# Minibinder design against a Lachnospiraceae response regulator

The target was a response regulator from Lachnospiraceae.

Target sequence: MKRILLVDDFTDFLKILAQALERDFEVHTATGVSEAMAIIGEIEMDSICSDLEMKDGTGLDILDSLRKNHIEIPFILMSGKDDCFEIKIAKCYGAVFISKTSSDFLTQIKNNCDRSN

Starting binder: GYMPTSEALDEIIELAEKGDFDAAHRLARRLLAEAENEEETYTNKDIVVALAKKYVGEDLAEQFAKAWEAAMDDEDKQEALFMLVIEMIELR

In silico complex, binder last:
Amino acid sequence: MKRILLVDDFTDFLKILAQALERDFEVHTATGVSEAMAIIGEIEMDSICSDLEMKDGTGLDILDSLRKNHIEIPFILMSGKDDCFEIKIAKCYGAVFISKTSSDFLTQIKNNCDRSN
Amino acid sequence: GYMPTSEALDEIIELAEKGDFDAAHRLARRLLAEAENEEETYTNKDIVVALAKKYVGEDLAEQFAKAWEAAMDDEDKQEALFMLVIEMIELR
């Protein structure tokens, strides 16, 4: 079963999302940038899905750190807002942006994370 | 209970995608009222929790109730919770 790291400081939403995905993935969770980076350093993840804006940084901070260290695992940035600028940034780093208010949010996570080649 | 049709779920999704979440919530409330044969669902929180309880699972309904309270008046978080419960029903 593939390992996914979900990162979001909205803890109650994170719990629901983890439960929704545990049938398809070995789910790991972090509530911020620092916790996410600690987990990434200790556990080899097949994919990462991170909220964009958090109290201790951004999902782009995580992505930038990974790519600068030549770690090319699939990366999803998610947001509750429709931020066109963030979509452009995600594409530049080779990541995918998904809106939390899209009607196919879970489906997009599964499709983008199930293809770790 | 009464299972929502894919047509009813698609209509809720279409309204929400146009940004008319008030209309999407009203339609979801009507679906619940028809399925329950009741008029007990009056708030957007009650709609999300009732949908989760009826179509997804009681454990998740409790998680949705907690998440909605934690969202407070953040409309983006509330909309994300609404769309999530709708997709979870659709995928069942």

Every structure and effect on binding below was computed, not measured, and reflects how a prediction judged the interface.

## Round 1: K54R, Q63A

With K54R and Q63A introduced, the predicted verdict for binding was no change. Position 54 stayed out of steady contact, and A63 lay against target I16 as Q63 had, suggesting that this contact did not need the glutamine amide. The starting design remained the reference.

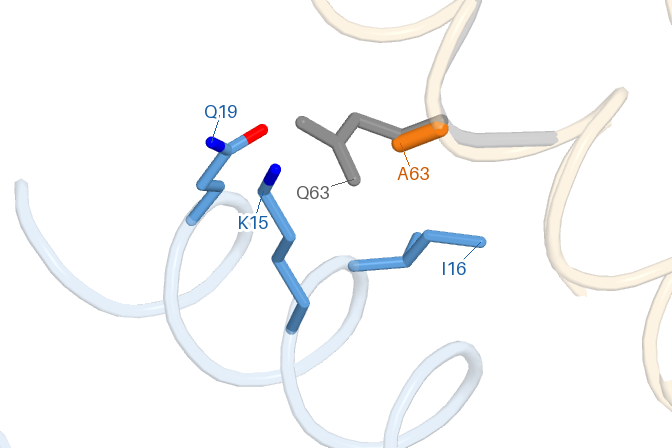
Q63A near target K15, I16 and Q19, with the old side chain in gray, the new one in orange and target residues in blue. Dashes in these pictures mark polar contacts in a single prediction; a bond that most other predictions lack is treated as absent in the text.

## Round 2: E39D, T41L, Q63E, D76S

The E39D, T41L, Q63E, D76S variant was compared with the reference, and its predicted binding was judged better. In helix 4, E63 kept the contact with target I16 and added a salt bridge to K15, although it lay near the like-charged D12. Positions 39 and 41 made no steady contact, and 76 remained peripheral.

Binder H25 took over from I13 and E17 at target S103, while binder R29 and E79 engaged target T101. The new charge pair may have helped, but no substitution was isolated. All four were carried forward as the new reference.

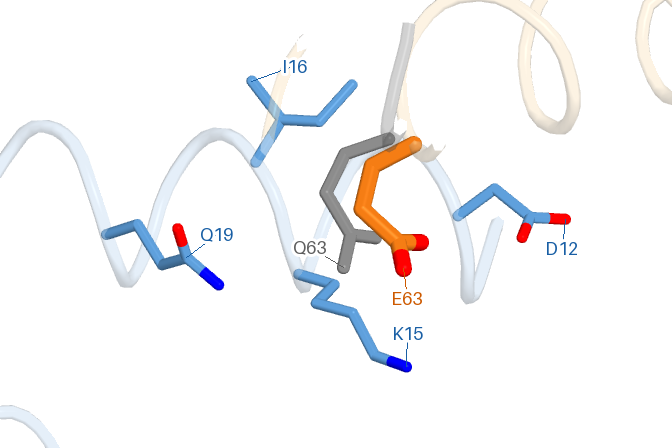
Q63E with target D12, K15, I16 and Q19.

## Round 3: A70Q, E79Q, E87K, L91F

Together, A70Q, E79Q, E87K and L91F made predicted binding far worse, and the complex could not be modelled reliably. In the reference, binder E87 hydrogen-bonded to the backbone of target F105, L106 and T107, where a helix begins. A carboxylate suits the exposed NH groups at such a site and lysine does not. That was a plausible cause, though the other three substitutions may have contributed.

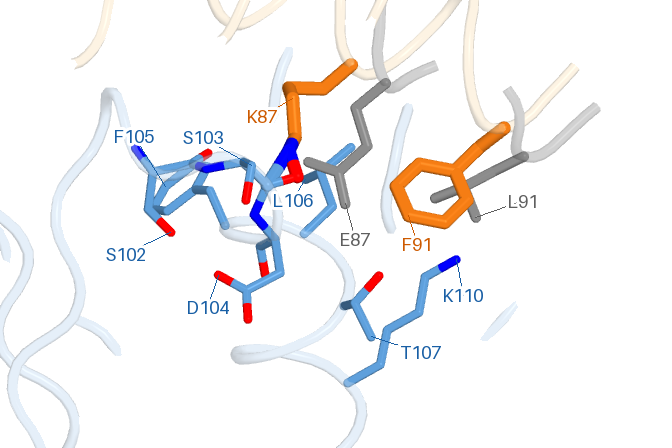
E87K and L91F beside target S102 to T107 and K110.

## Round 4: F64Y, K66H, E79D, L91F

The F64Y, K66H, E79D, L91F variant appeared, in prediction, to bind less strongly than the reference. Y64 and F91 kept their predecessors' contacts with target I16 and L106, and position 66 stayed marginal. The shorter D79 only grazed target T101. Binder H25 and R29 also lost their hold on the target's T101–S103 loop, which may explain the decline, although E17 regained its bond to S103.

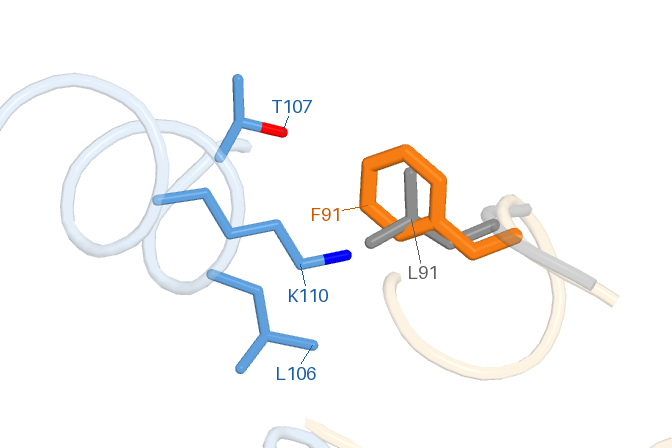
L91F near target L106, T107 and K110.

## Round 5: L60K, M83N

With L60K and M83N, the predicted verdict was impaired binding. K60 still reached target Q19 but gave up leucine's hydrophobic contact with I16. N83 added hydrogen bonds to the target backbone at K100 and S102, and binder K66 paired with target D12. These polar gains apparently did not offset the losses, which included binder H25 leaving target S103.

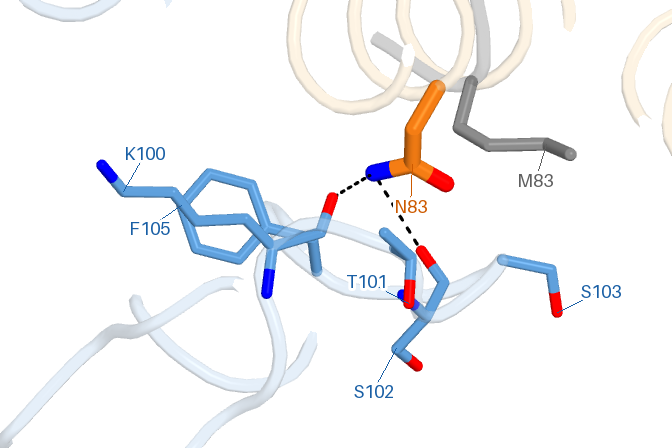
M83N with target K100 to S103 and F105.

## Round 6: E87Y, L91D

Set against the reference, the E87Y, L91D variant was predicted to bind far worse. Y87 hydrogen-bonded to the target backbone at T101 to S103, abandoning glutamate's bonds at F105 to T107. D91 traded hydrophobic contact with target L106 for a salt bridge to K110. The new polar contacts seemed poor replacements for the originals.

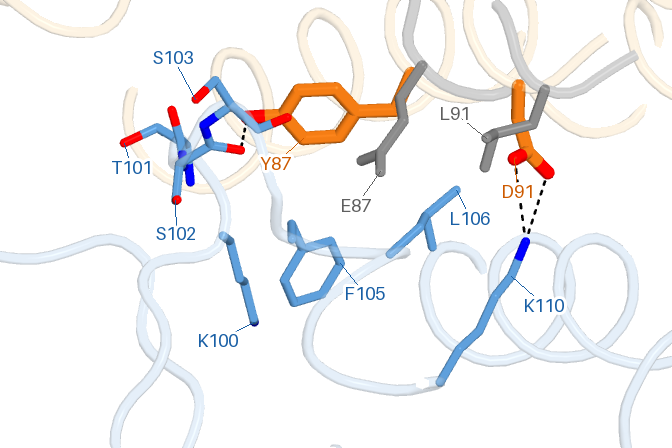
E87Y and L91D with target K100 to S103, F105, L106 and K110.

## Round 7: F64Y, E79A, E90V, L91Y

The combination of F64Y, E79A, E90V and L91Y greatly weakened predicted binding. Y64 stayed on target I16, but Y91 left L106 and made a backbone hydrogen bond with target R23. A79 hardly reached target T101, and V90 lost a faint contact with S103. Binder R29 and L60 also released T101 and I16, so the cost probably came from several places.

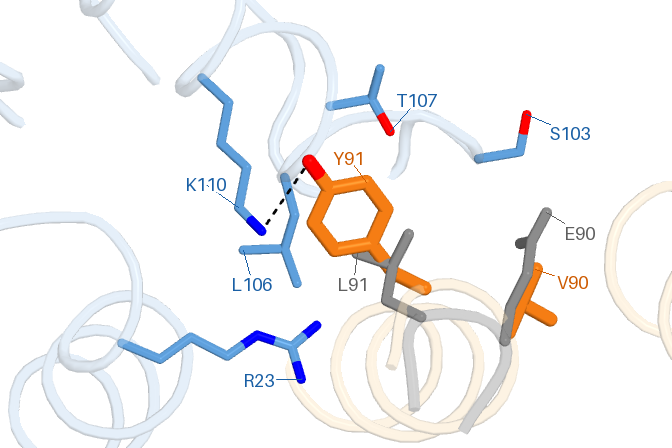
L91Y and E90V with target R23, S103, L106, T107 and K110.

## Round 8: A67Y, A71L, E79Q, E90F

The A67Y, A71L, E79Q, E90F variant looked much weaker than the reference in prediction. Where A67 had rested against target D12, Y67 reached the rings of F10 and F13, while L71, Q79 and F90 made no steady contact. Binder K77 lost target F10, and H25 and R29 left the target loop. The added bulk may have shifted how the binder sat.

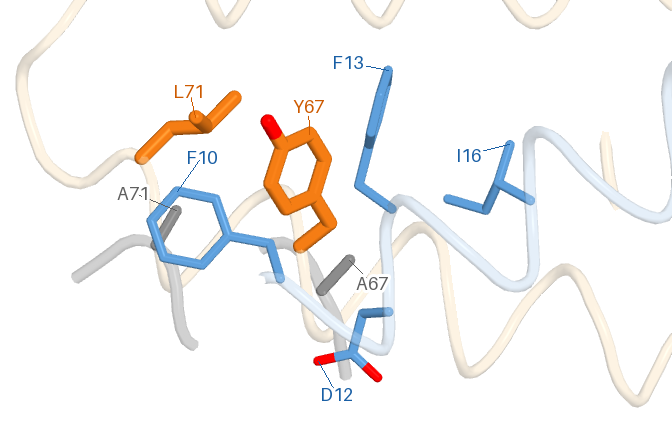
A67Y and A71L near target F10, D12, F13 and I16.

## Round 9: R29T, E79N

With R29T and E79N introduced, the call was worse predicted binding. Both shortened side chains that had met target T101: T29 lost arginine's hydrogen bond to its backbone, and N79 only brushed it. Binder I13 and E17 returned to target S103 in place of H25, apparently without making up for the lost reach.

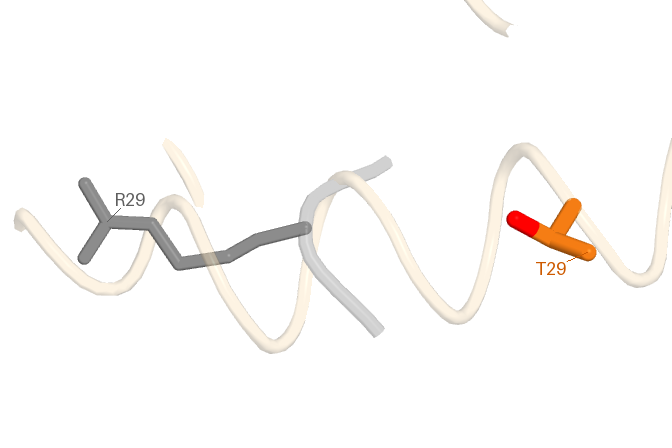
R29T with the old binder laid onto the new pose, and no target residue close enough to draw.

## Round 10: K77R, M88R

The K77R, M88R variant was judged worse than the reference in predicted binding. R77 kept target F10 and added a salt bridge to D9, while R88 kept A20 and reached L106. However, binder L60 lost target I16 and Q19. Placing a charge against nonpolar A20 and L106 may also have been costly.

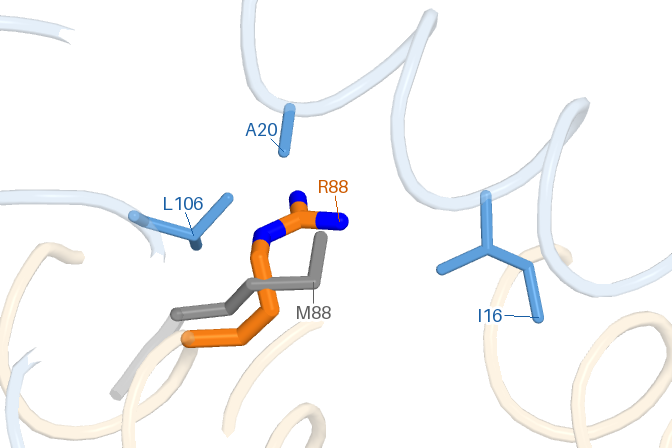
M88R with target I16, A20 and L106.

## Round 11: L60V, K77I, E79N, E87H

L60V, K77I, E79N and E87H together made the binder far weaker in prediction. I77 retained target F10, but the shorter V60 lost I16 and N79 scarcely met T101. H87 bonded to the target backbone at S102 and S103 instead of F105 to T107. As with tyrosine, bonds to the neighboring loop did not seem to replace the glutamate's.

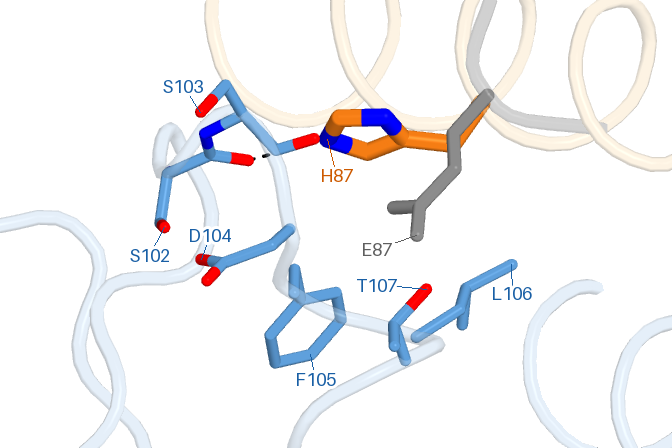
E87H beside target S102 to T107.

## Round 12: R29K, M83V

The R29K, M83V variant was predicted to bind about as strongly as the reference and was not kept. K29 preserved the hydrogen bond to the backbone of target T101, consistent with a long, basic side chain being enough. V83 lay against T101 as methionine had.

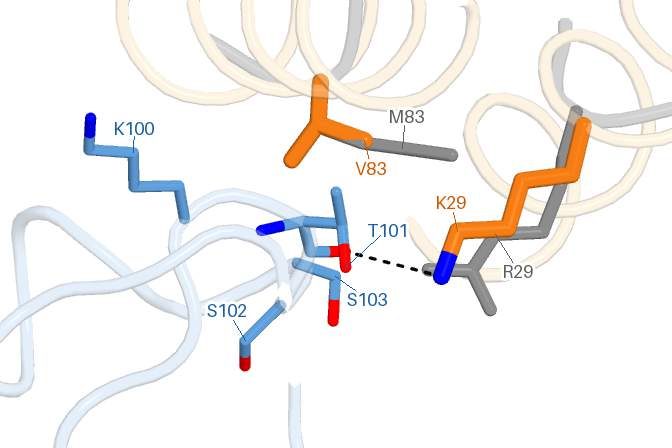
M83V and R29K with target K100 to S103.

## Round 13: E40D, M83A

With E40D and M83A, the predicted verdict was improved binding. Position 40 had no steady contact before or after, and A83 only grazed target T101 and S102, where methionine had pressed on T101. A smaller residue may have left the loop more room, but the contacts did not explain the gain or separate the two substitutions. Both entered the new reference.

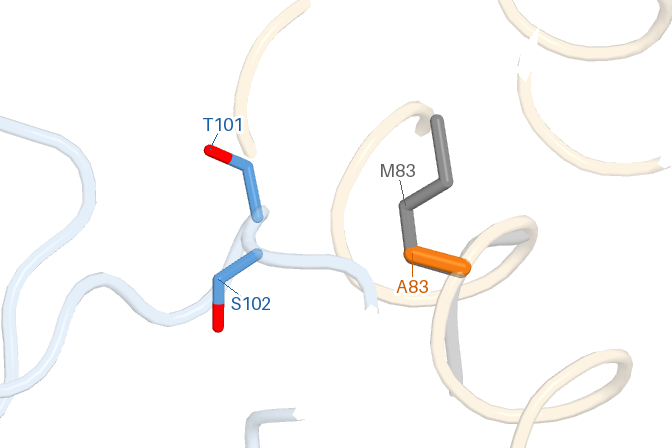
M83A near target T101 and S102.

## Round 14: A70L, L81Y, E87D, L91A

Against the updated reference, the A70L, L81Y, E87D, L91A variant was judged far worse in predicted binding, with no dependable placement on the target. D87 kept the charge but may have been too short to reach the target backbone. A91 removed most of the side chain that had met target L106, while L70 and Y81 added bulk at marginal contacts.

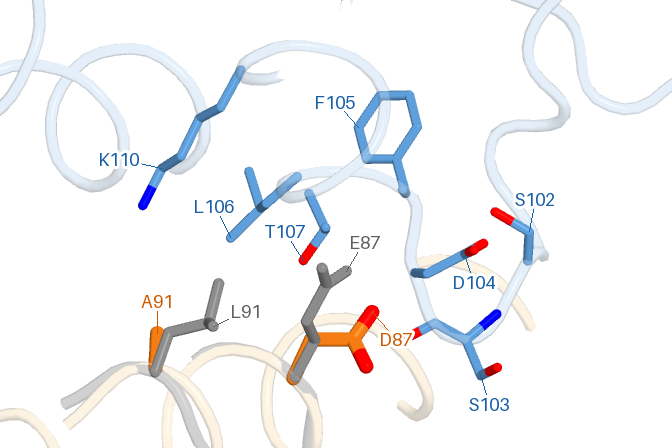
E87D and L91A laid onto the earlier design's pose, beside target S102 to T107 and K110.

## Round 15: F64D, E87V

F64D and E87V sharply reduced predicted binding and left the binder's position uncertain. D64 put a charge where phenylalanine had covered target I16, and V87 had no side-chain group to accept hydrogen bonds. Either could account for the result.

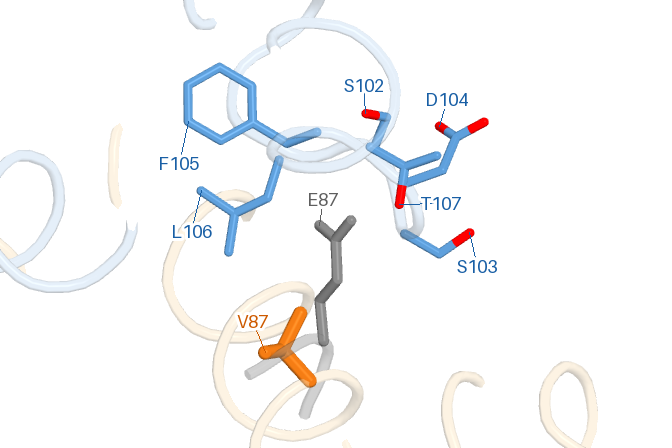
E87V laid onto the earlier design's pose, beside target S102 to T107.

## Round 16: E79V, A80V

The E79V, A80V variant appeared equivalent to the reference in predicted binding and was not kept. V79 still lay against target T101, suggesting that this contact did not require a charge. V80 kept target K100 and added F13 without evident benefit.

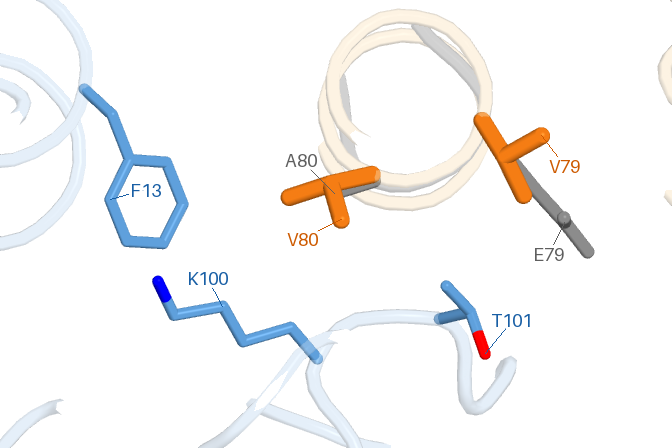
A80V and E79V with target F13, K100 and T101.

## Final design

The best design came from round 13 and carried E39D, E40D, T41L, Q63E, D76S and M83A. It was predicted to bind far better than the start, with a confidently modelled interface.

Final binder: GYMPTSEALDEIIELAEKGDFDAAHRLARRLLAEAENEDDLYTNKDIVVALAKKYVGEDLAEEFAKAWEAAMDDESKQEALFALVIEMIELR

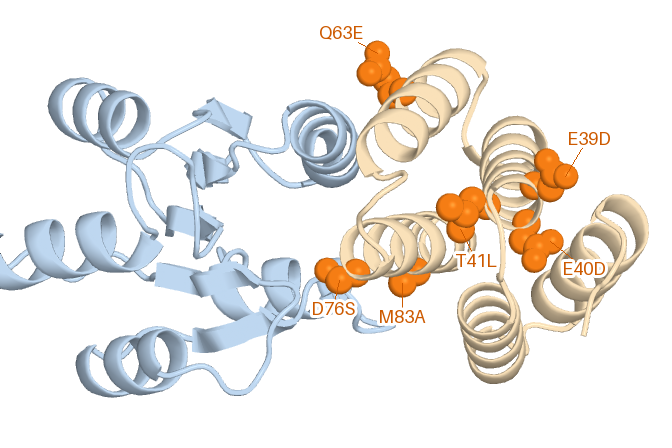
The final complex, with the target in pale blue, the binder in pale orange and side chains that differ from the start as orange spheres.

## What the predictions favored

The clearest preference was for glutamate at binder position 87, bonded to the target backbone at F105 to T107. Every variant carrying lysine, tyrosine, histidine, aspartate or valine there fared far worse, though each also carried other substitutions.

The predictions also favored a hydrophobic face: binder L60 and F64 on target I16, L84 on F13, I16 and L106, M88 on A20, and L91 on L106. Variants that put a charge at 60, 64, 88 or 91 all lost ground, as did those with an aromatic residue at 91. Binder A67 and K77 covered target F10.

At target T101, the favored arrangement was a long basic residue at binder position 29, glutamate or valine at 79, and a small residue at 83, with binder H25 on neighboring S103. Binder E63 arrived with an improvement, but its salt bridge to target K15 was not evident in the final model. Overall, the predictions argued against trading hydrophobic contacts or the E87 bonds for new polar contacts nearby.